# Substitution by substitution: a minibinder against an Acaryochloris carrier domain

The target is a carrier domain-containing protein from Acaryochloris.

Target sequence: MPATNQERVIQVISNILNIPTDKLTLDSSPASIEQWESMKHINLVLAIEEEFDVQFDDEQIAELQSVKSIITAVENTSA

Starting minibinder sequence: DDDDDDDDDDDEERLEKIAELMSWFLDRFDDLVEIYAEKKGEDELDDDELEKLEFKYLAFIKDFVKEAAEGEEDVSDEEKQEAFDSFVDEVIN

Co-folded model of the target and the binder:
């Protein structure tokens, strides 16, 4: 059974930040997680784009400020 | 003995190229802010402007690094500088 988009997003974030999935919540963000600094954020966005075969523009990337917002963006973009 | 179908070397090499490019551009964020503020006629950017500029720059870095990692493996210092200058012009205009 394929994982949900939420599960897939959280797994990608977990891999990039090296944080267990059970430590990530929808409210997790670059502001709340020290490991989620600018370089990791760019890597994470790249990994999300590859996982879902999407491309985010600058306006969309500015909105990717939490696990929840990333999931929403993926669902809105991948239809 | 060796096979050509390995994933480990590609991942490490790609990650190193990505990190190098990101570092190069992130080191120049202070320069970007200074140029942007000067061109806009401001002494300093407020926190909101600074944050918006930062996210635009991160998006630019992401796109540049993605292209370099996928198809453009040889990025010269001249190419990086040209991309930076082009980004600056784009955000000012």
């Amino acid at each position: 059974m394929p994982a949900t988009n939420q599960e897939r997003v959280i797994q990608v974030i977990s891999n990039i930040l090296n944080i267990p999935t059970d430590k990530l919540t929808l409210d997790s963000s670059p502001a709340s997680i020290e490991q989620w600094e600018s370089m990791k954020h760019i890597n994470l966005v790249l990994a999300i784009e590859e996982e879902f075969d999407v491309q985010f523009d600058d306006e969309q990337i500015a909105e990717l400020q939490s696990v929840k917002s990333i999931i929403t963006a993926v669902e809105n973009t991948s239809a | 003995d060796d096979d050509d179908d390995d994933d480990d070397d590609d991942d490490e090499e790609r990650l190193e190229k990505i990190a190098e490019l990101m570092s190069w551009f992130l080191d120049r964020f202070d320069d970007l802010v200074e140029i942007y503020a000067e061109k806009k006629g401001e002494d300093e950017l407020d926190d909101d402007e600074l944050e918006k500029l930062e996210f635009k720059y991160l998006a630019f870095i992401k796109d540049f690094v993605k292209e370099a990692a996928e198809g453009e493996e040889d990025v010269s210092d001249e190419e990086k500088q040209e991309a930076f200058d082009s980004f600056v012009d784009e955000v000012i205009n």

Every structure here, and every gain, loss or lack of change in binding, is computed rather than measured.

## 1. Lys62 to Arg

Changing the binder's Lys62 to Arg reduces predicted binding. From helix 2, the lysine lies against target Ile42, Val45, Leu46 and Ile61, forms a salt bridge with Glu49 and donates a hydrogen bond to the Phe56 backbone. The variant cannot be placed reliably on the target. Arginine keeps the charge, so its broader tip may be what fits poorly. The starting design remains the parent sequence.

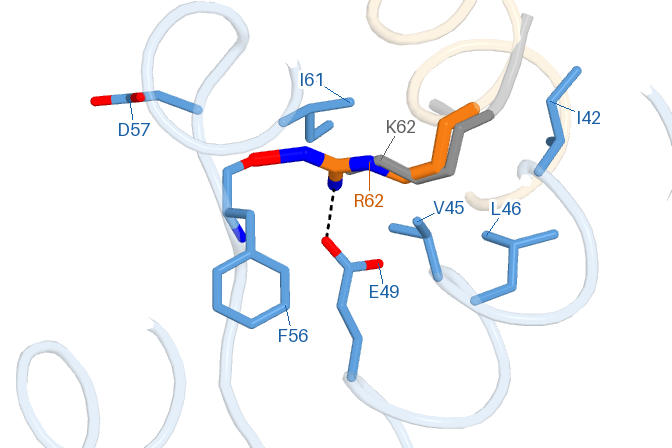
Lys62 to Arg, with the old side chain gray, the new one orange and target residues, including Glu49 and Phe56, blue. Here and below, any dashes link polar atoms that lie close in one sampled model; only those that persist from model to model count as bonds in the text.

## 2. Met22 to Ile and Ile61 to Asp

Together, binder Met22 to Ile and Ile61 to Asp reduce predicted binding sharply, and the pair is dropped. In the parent sequence, Met22 on helix 1 touches target Met39, Ile42 and Asn43, while Ile61 on helix 2 also meets target Ile42. No dependable complex emerges for the variant. Burying a carboxylate against isoleucine is probably costly, though this step alone cannot separate the substitutions.

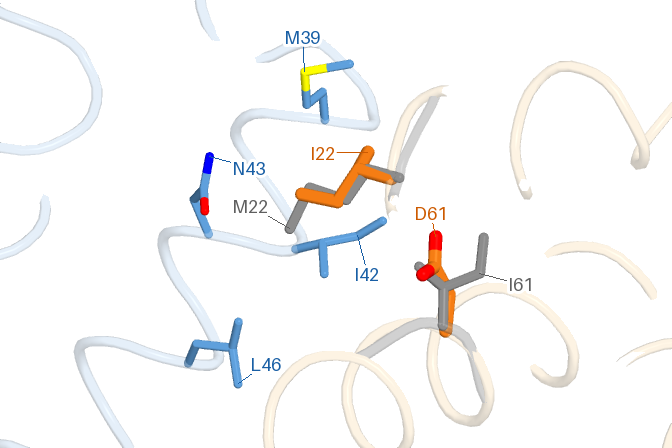
Met22 to Ile and Ile61 to Asp, overlaid on the earlier pose near target Met39 and Ile42.

## 3. Lys56 to Arg and Lys62 to Asp

Predicted binding is greatly reduced by binder Lys56 to Arg with Lys62 to Asp. These helix 2 lysines pair with target Asp58 and Glu49, respectively. The variant's placement is uncertain, but Arg56 keeps its charge, whereas Asp62 would face another acid, making repulsion a plausible cause. Neither is kept.

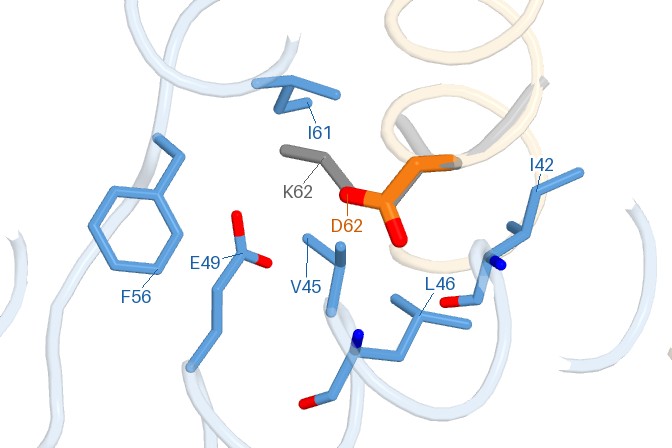
Lys62 to Asp, overlaid on the earlier pose near target Leu46, Glu49 and Phe56.

## 4. Met22 to Ile

On its own, binder Met22 to Ile improves predicted binding. Isoleucine keeps the contacts with target Met39 and Ile42 but gives up Asn43. Elsewhere, binder Leu26 gains target Ser38, and binder Lys62 loses target Ile61. A compact, less flexible hydrophobic side chain may suit this patch better. The result also points to Asp61 as the problem in step 2. Ile22 enters the parent sequence.

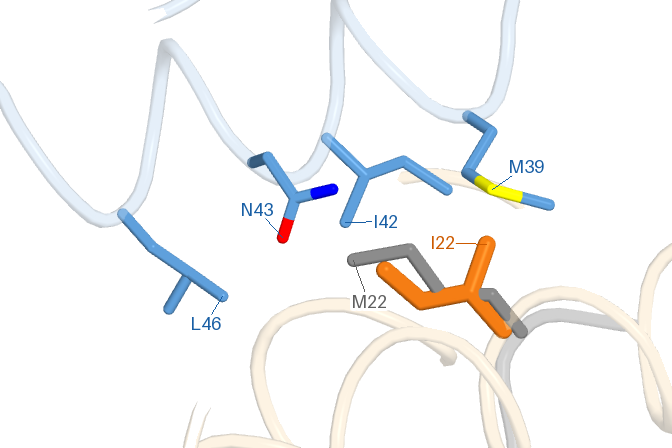
Met22 to Ile beside target Met39, Ile42 and Asn43.

## 5. Ala59 to Glu

With binder Ala59 changed to Glu, predicted binding is strongly reduced. The alanine's methyl group, on helix 2, rests directly against target Asp58. Glutamate would bring both bulk and a like charge to that spot, which may explain why no convincing bound arrangement is found. Ala59 stays.

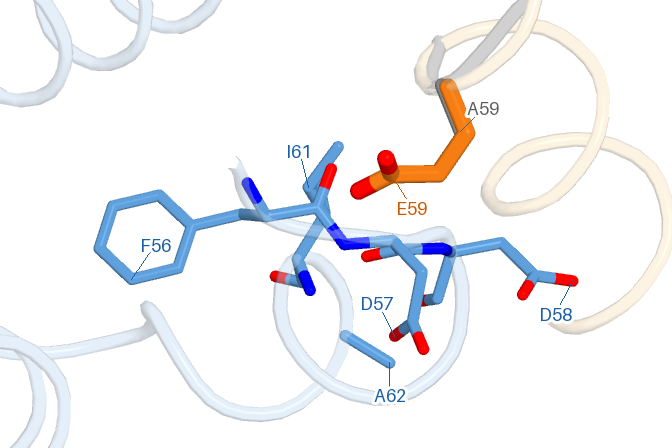
Ala59 to Glu, overlaid on the earlier pose near target Asp57 and Asp58.

## 6. Ser23 to Lys and Leu58 to Tyr

Combining binder Ser23 to Lys with Leu58 to Tyr improves predicted binding. Position 23, on helix 1, only grazes target Met39 before and after. On helix 2, Leu58 touches just target Ile42, whereas Tyr58 also reaches His41 and hydrogen-bonds to Ser38. Binder Ile18 and Ile22 pick up target Leu46 and Asn43, respectively. The tyrosine's ring and hydroxyl seem the likelier source of the gain, although neither substitution is tested alone. Both are carried forward.

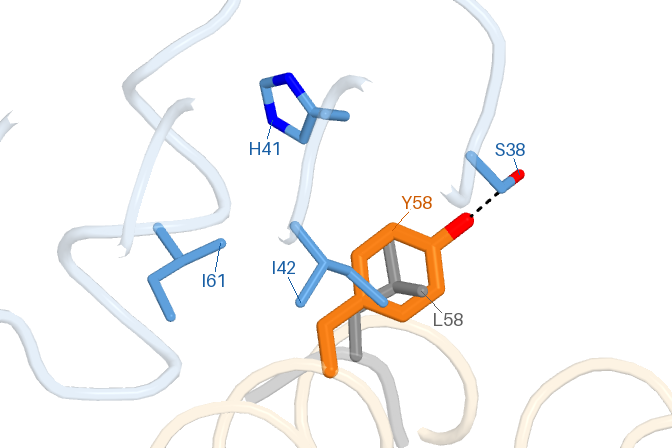
Leu58 to Tyr beside target Ser38, His41 and Ile42.

## 7. Leu26 to Phe and Phe55 to Leu

Binder Leu26 to Phe and Phe55 to Leu jointly reduce predicted binding. On helix 1, position 26 keeps target Ser38 and Met39 but loses Ile42. On helix 2, position 55 keeps target Ala62 but loses target Ile61, which binder Lys62 now touches. Both sites remain hydrophobic, suggesting that shape matters too. The parent sequence stands.

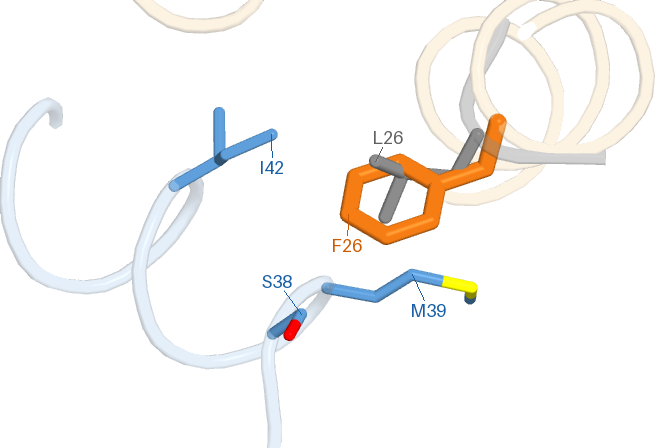
Leu26 to Phe beside target Ser38, Met39 and Ile42.

## 8. Glu42 to Leu

Predicted binding is essentially unchanged by binder Glu42 to Leu. This loop position makes no lasting contact with the target as either residue, which probably explains why losing its charge matters so little. The substitution is not adopted.

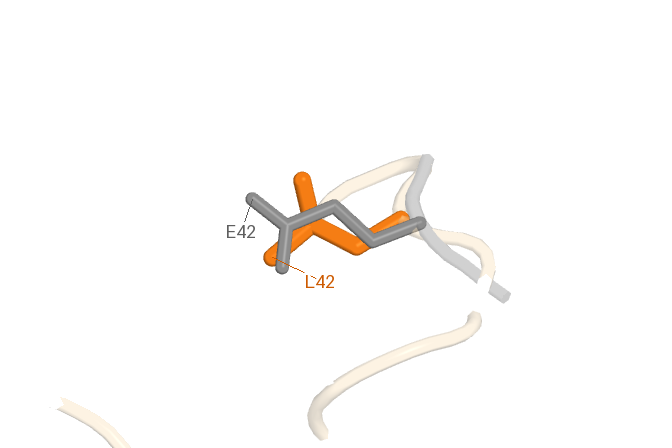
Glu42 to Leu, with the old binder overlaid on the new pose and no target residue near enough to draw.

## 9. Phe55 to Asn and Lys56 to Ile

Changing binder Phe55 to Asn and Lys56 to Ile brings a large reduction in predicted binding. In the parent sequence, Phe55 covers target Ile61 and Ala62, and Lys56 lies against target Asp58 in a salt bridge. The variant has no well-defined position on the target, plausibly because it sacrifices a hydrophobic contact and a charge pair at once. Both substitutions are discarded.

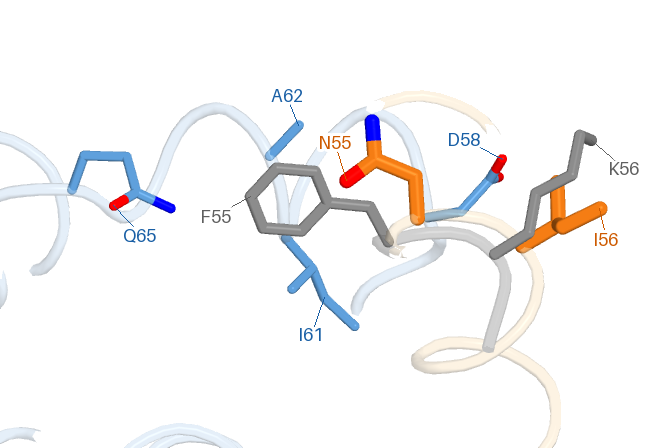
Phe55 to Asn and Lys56 to Ile, overlaid on the earlier pose near target Asp58, Ile61 and Ala62.

## 10. Ile22 to Lys and Glu54 to Trp

Binder Ile22 to Lys, paired with Glu54 to Trp, greatly reduces predicted binding. Ile22 nestles among target Met39, Ile42 and Asn43, while Glu54 on helix 2 merely brushes target Ser38. The modelled complex is too uncertain to show new contacts. A charge in the largely nonpolar site at 22 is a likely liability, though the bulky tryptophan may contribute. Neither is retained.

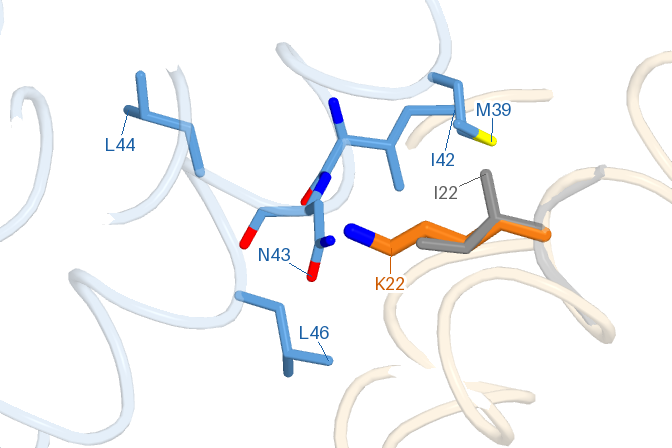
Ile22 to Lys, overlaid on the earlier pose near target Met39, Ile42 and Asn43.

## 11. Glu54 to Tyr and Lys80 to Met

When binder Glu54 goes to Tyr and Lys80 to Met, predicted binding is sharply reduced. Position 54 still only skims target Ser38, and position 80, on helix 3, has no persistent target contact either way. The salt bridge from binder Lys66 to target Glu49 disappears, but the substituted residues' own contacts do not explain so large a drop. The pair is set aside.

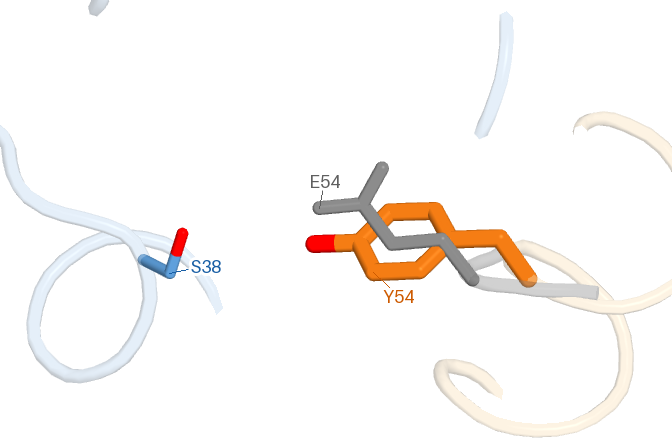
Glu54 to Tyr beside target Ser38.

## 12. Asp4 to Leu

Binder Asp4 to Leu leaves predicted binding about the same. Neither side chain engages the target from this spot early in helix 1. Binder Ile18 loses its contact with target Leu46, apparently at little cost. The parent sequence keeps Asp4.

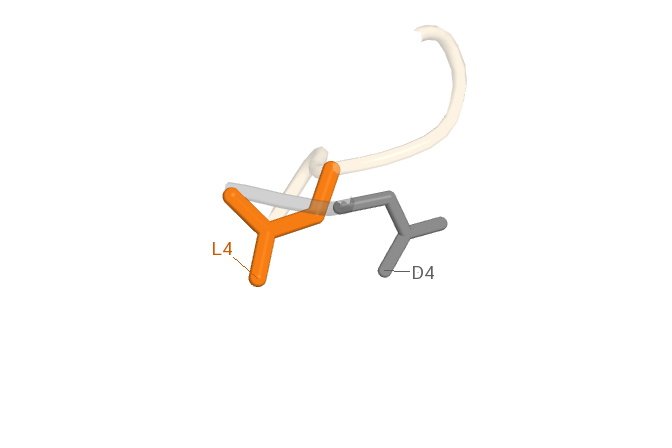
Asp4 to Leu, with no target residue near enough to draw.

## 13. Phe55 to Tyr

After binder Phe55 to Tyr, predicted binding is roughly unchanged. The ring still covers target Ile61 and Ala62, and the tyrosine adds a hydrogen bond to Gln65. Such a bond may do little more than replace one to water. Phe55 is retained.

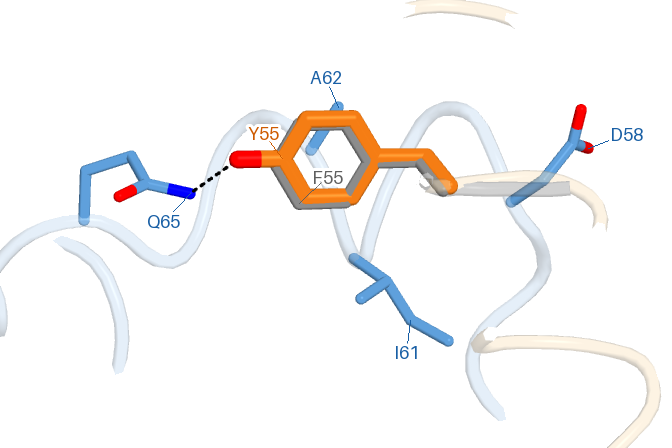
Phe55 to Tyr beside target Ile61, Ala62 and Gln65.

## 14. Phe55 to Gln and Ala59 to Ser

The combination of binder Phe55 to Gln and Ala59 to Ser reduces predicted binding. Gln55 touches target Ala62 but no longer Ile61, while Ser59 meets target Asp58 as alanine does. The lost contact echoes step 7 and suggests that position 55 prefers an aromatic ring, although a cost from serine cannot be excluded. Neither goes forward.

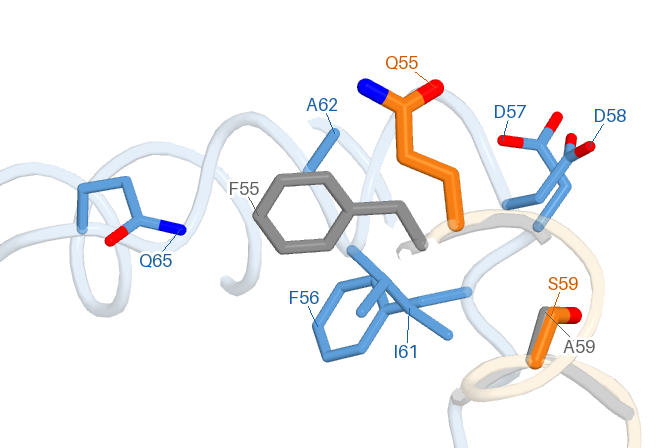
Phe55 to Gln and Ala59 to Ser beside target Asp58, Ile61 and Ala62.

## 15. Tyr58 to Gln and Ala59 to Glu

Binder Tyr58 to Gln with Ala59 to Glu strongly reduces predicted binding, and yields no trustworthy complex. Glutamine removes the ring that meets target His41 and Ile42, along with the hydroxyl bonded to Ser38. Glu59 would again crowd target Asp58. Since it causes a large drop alone in step 5, the glutamine's share is unknown. The parent sequence is kept.

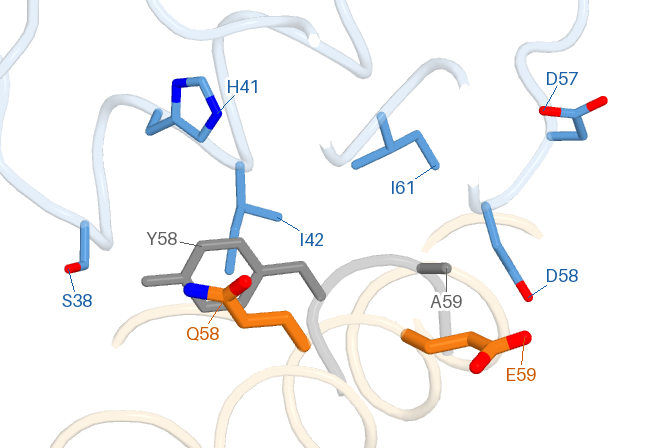
Tyr58 to Gln and Ala59 to Glu near target His41, Ile42 and Asp58.

## 16. Ala19 to Gln and Glu54 to Lys

With binder Ala19 to Gln and Glu54 to Lys, predicted binding is improved. Ala19 on helix 1 hardly reaches target Met39, whereas the longer glutamine lies against it and hydrogen-bonds to Asn43. Position 54 gives up its faint touch on target Ser38. Binder Ile18 and Ile22 lose target Leu46 and Asn43, respectively, and binder Tyr58 loses its hydrogen bond to Ser38. Gln19 may outweigh these losses, but the charge reversal at 54 could also help against this acidic target. Both join the parent sequence.

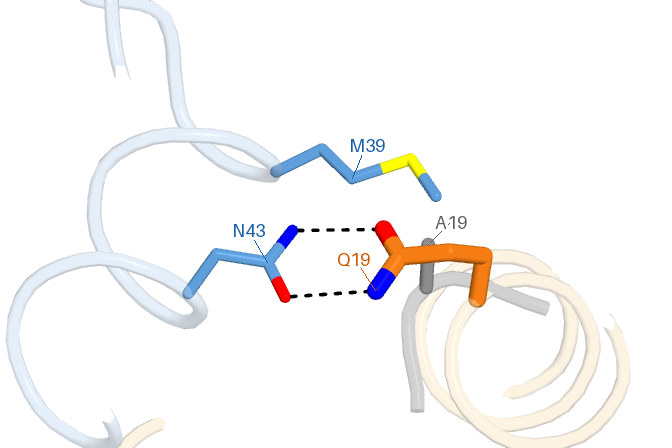
Ala19 to Gln beside target Met39 and Asn43.

## The final design and what the target wants

The best design comes from step 16 and carries Ala19 to Gln, Met22 to Ile, Ser23 to Lys, Glu54 to Lys and Leu58 to Tyr. Its predicted binding is greatly improved over the start, and its interface is modelled with confidence.

Final sequence: DDDDDDDDDDDEERLEKIQELIKWFLDRFDDLVEIYAEKKGEDELDDDELEKLKFKYYAFIKDFVKEAAEGEEDVSDEEKQEAFDSFVDEVIN

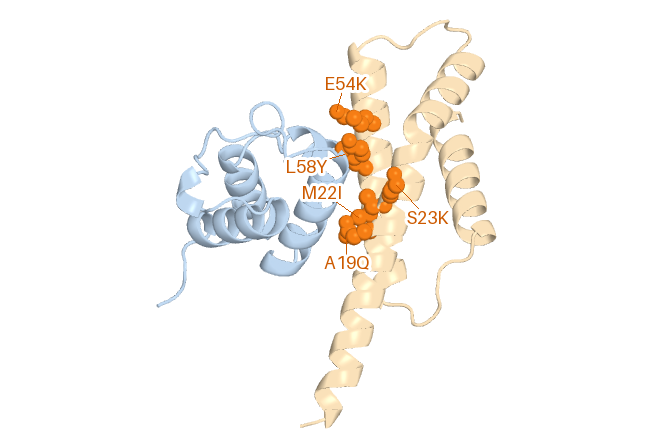
The final complex, with the target pale blue, the binder pale orange and side chains that differ from the start as orange spheres.

The predictions favor hydrophobic cover for target Met39 and Ile42, supplied by binder Ile22, Leu26, Tyr58 and Ile61. Around that patch, binder Gln19 and Lys23 lean on Met39, with Gln19 also giving target Asn43 a polar partner. Binder position 55 appears to need an aromatic ring, Phe or Tyr, over target Ile61 and Ala62.

They also favor lysines opposite the target's acids: binder Lys56 at Asp58, and binder Lys62 and Lys66 at Glu49. At 62, even arginine falls short. Binder position 59 fares best as a small alanine.

Glutamate at binder position 59 is best avoided, as probably are aspartate at 61 or 62 and lysine at 22. Leucine at the distant positions 4 or 42 offers no predicted gain, and an extra hydrogen bond does not guarantee one.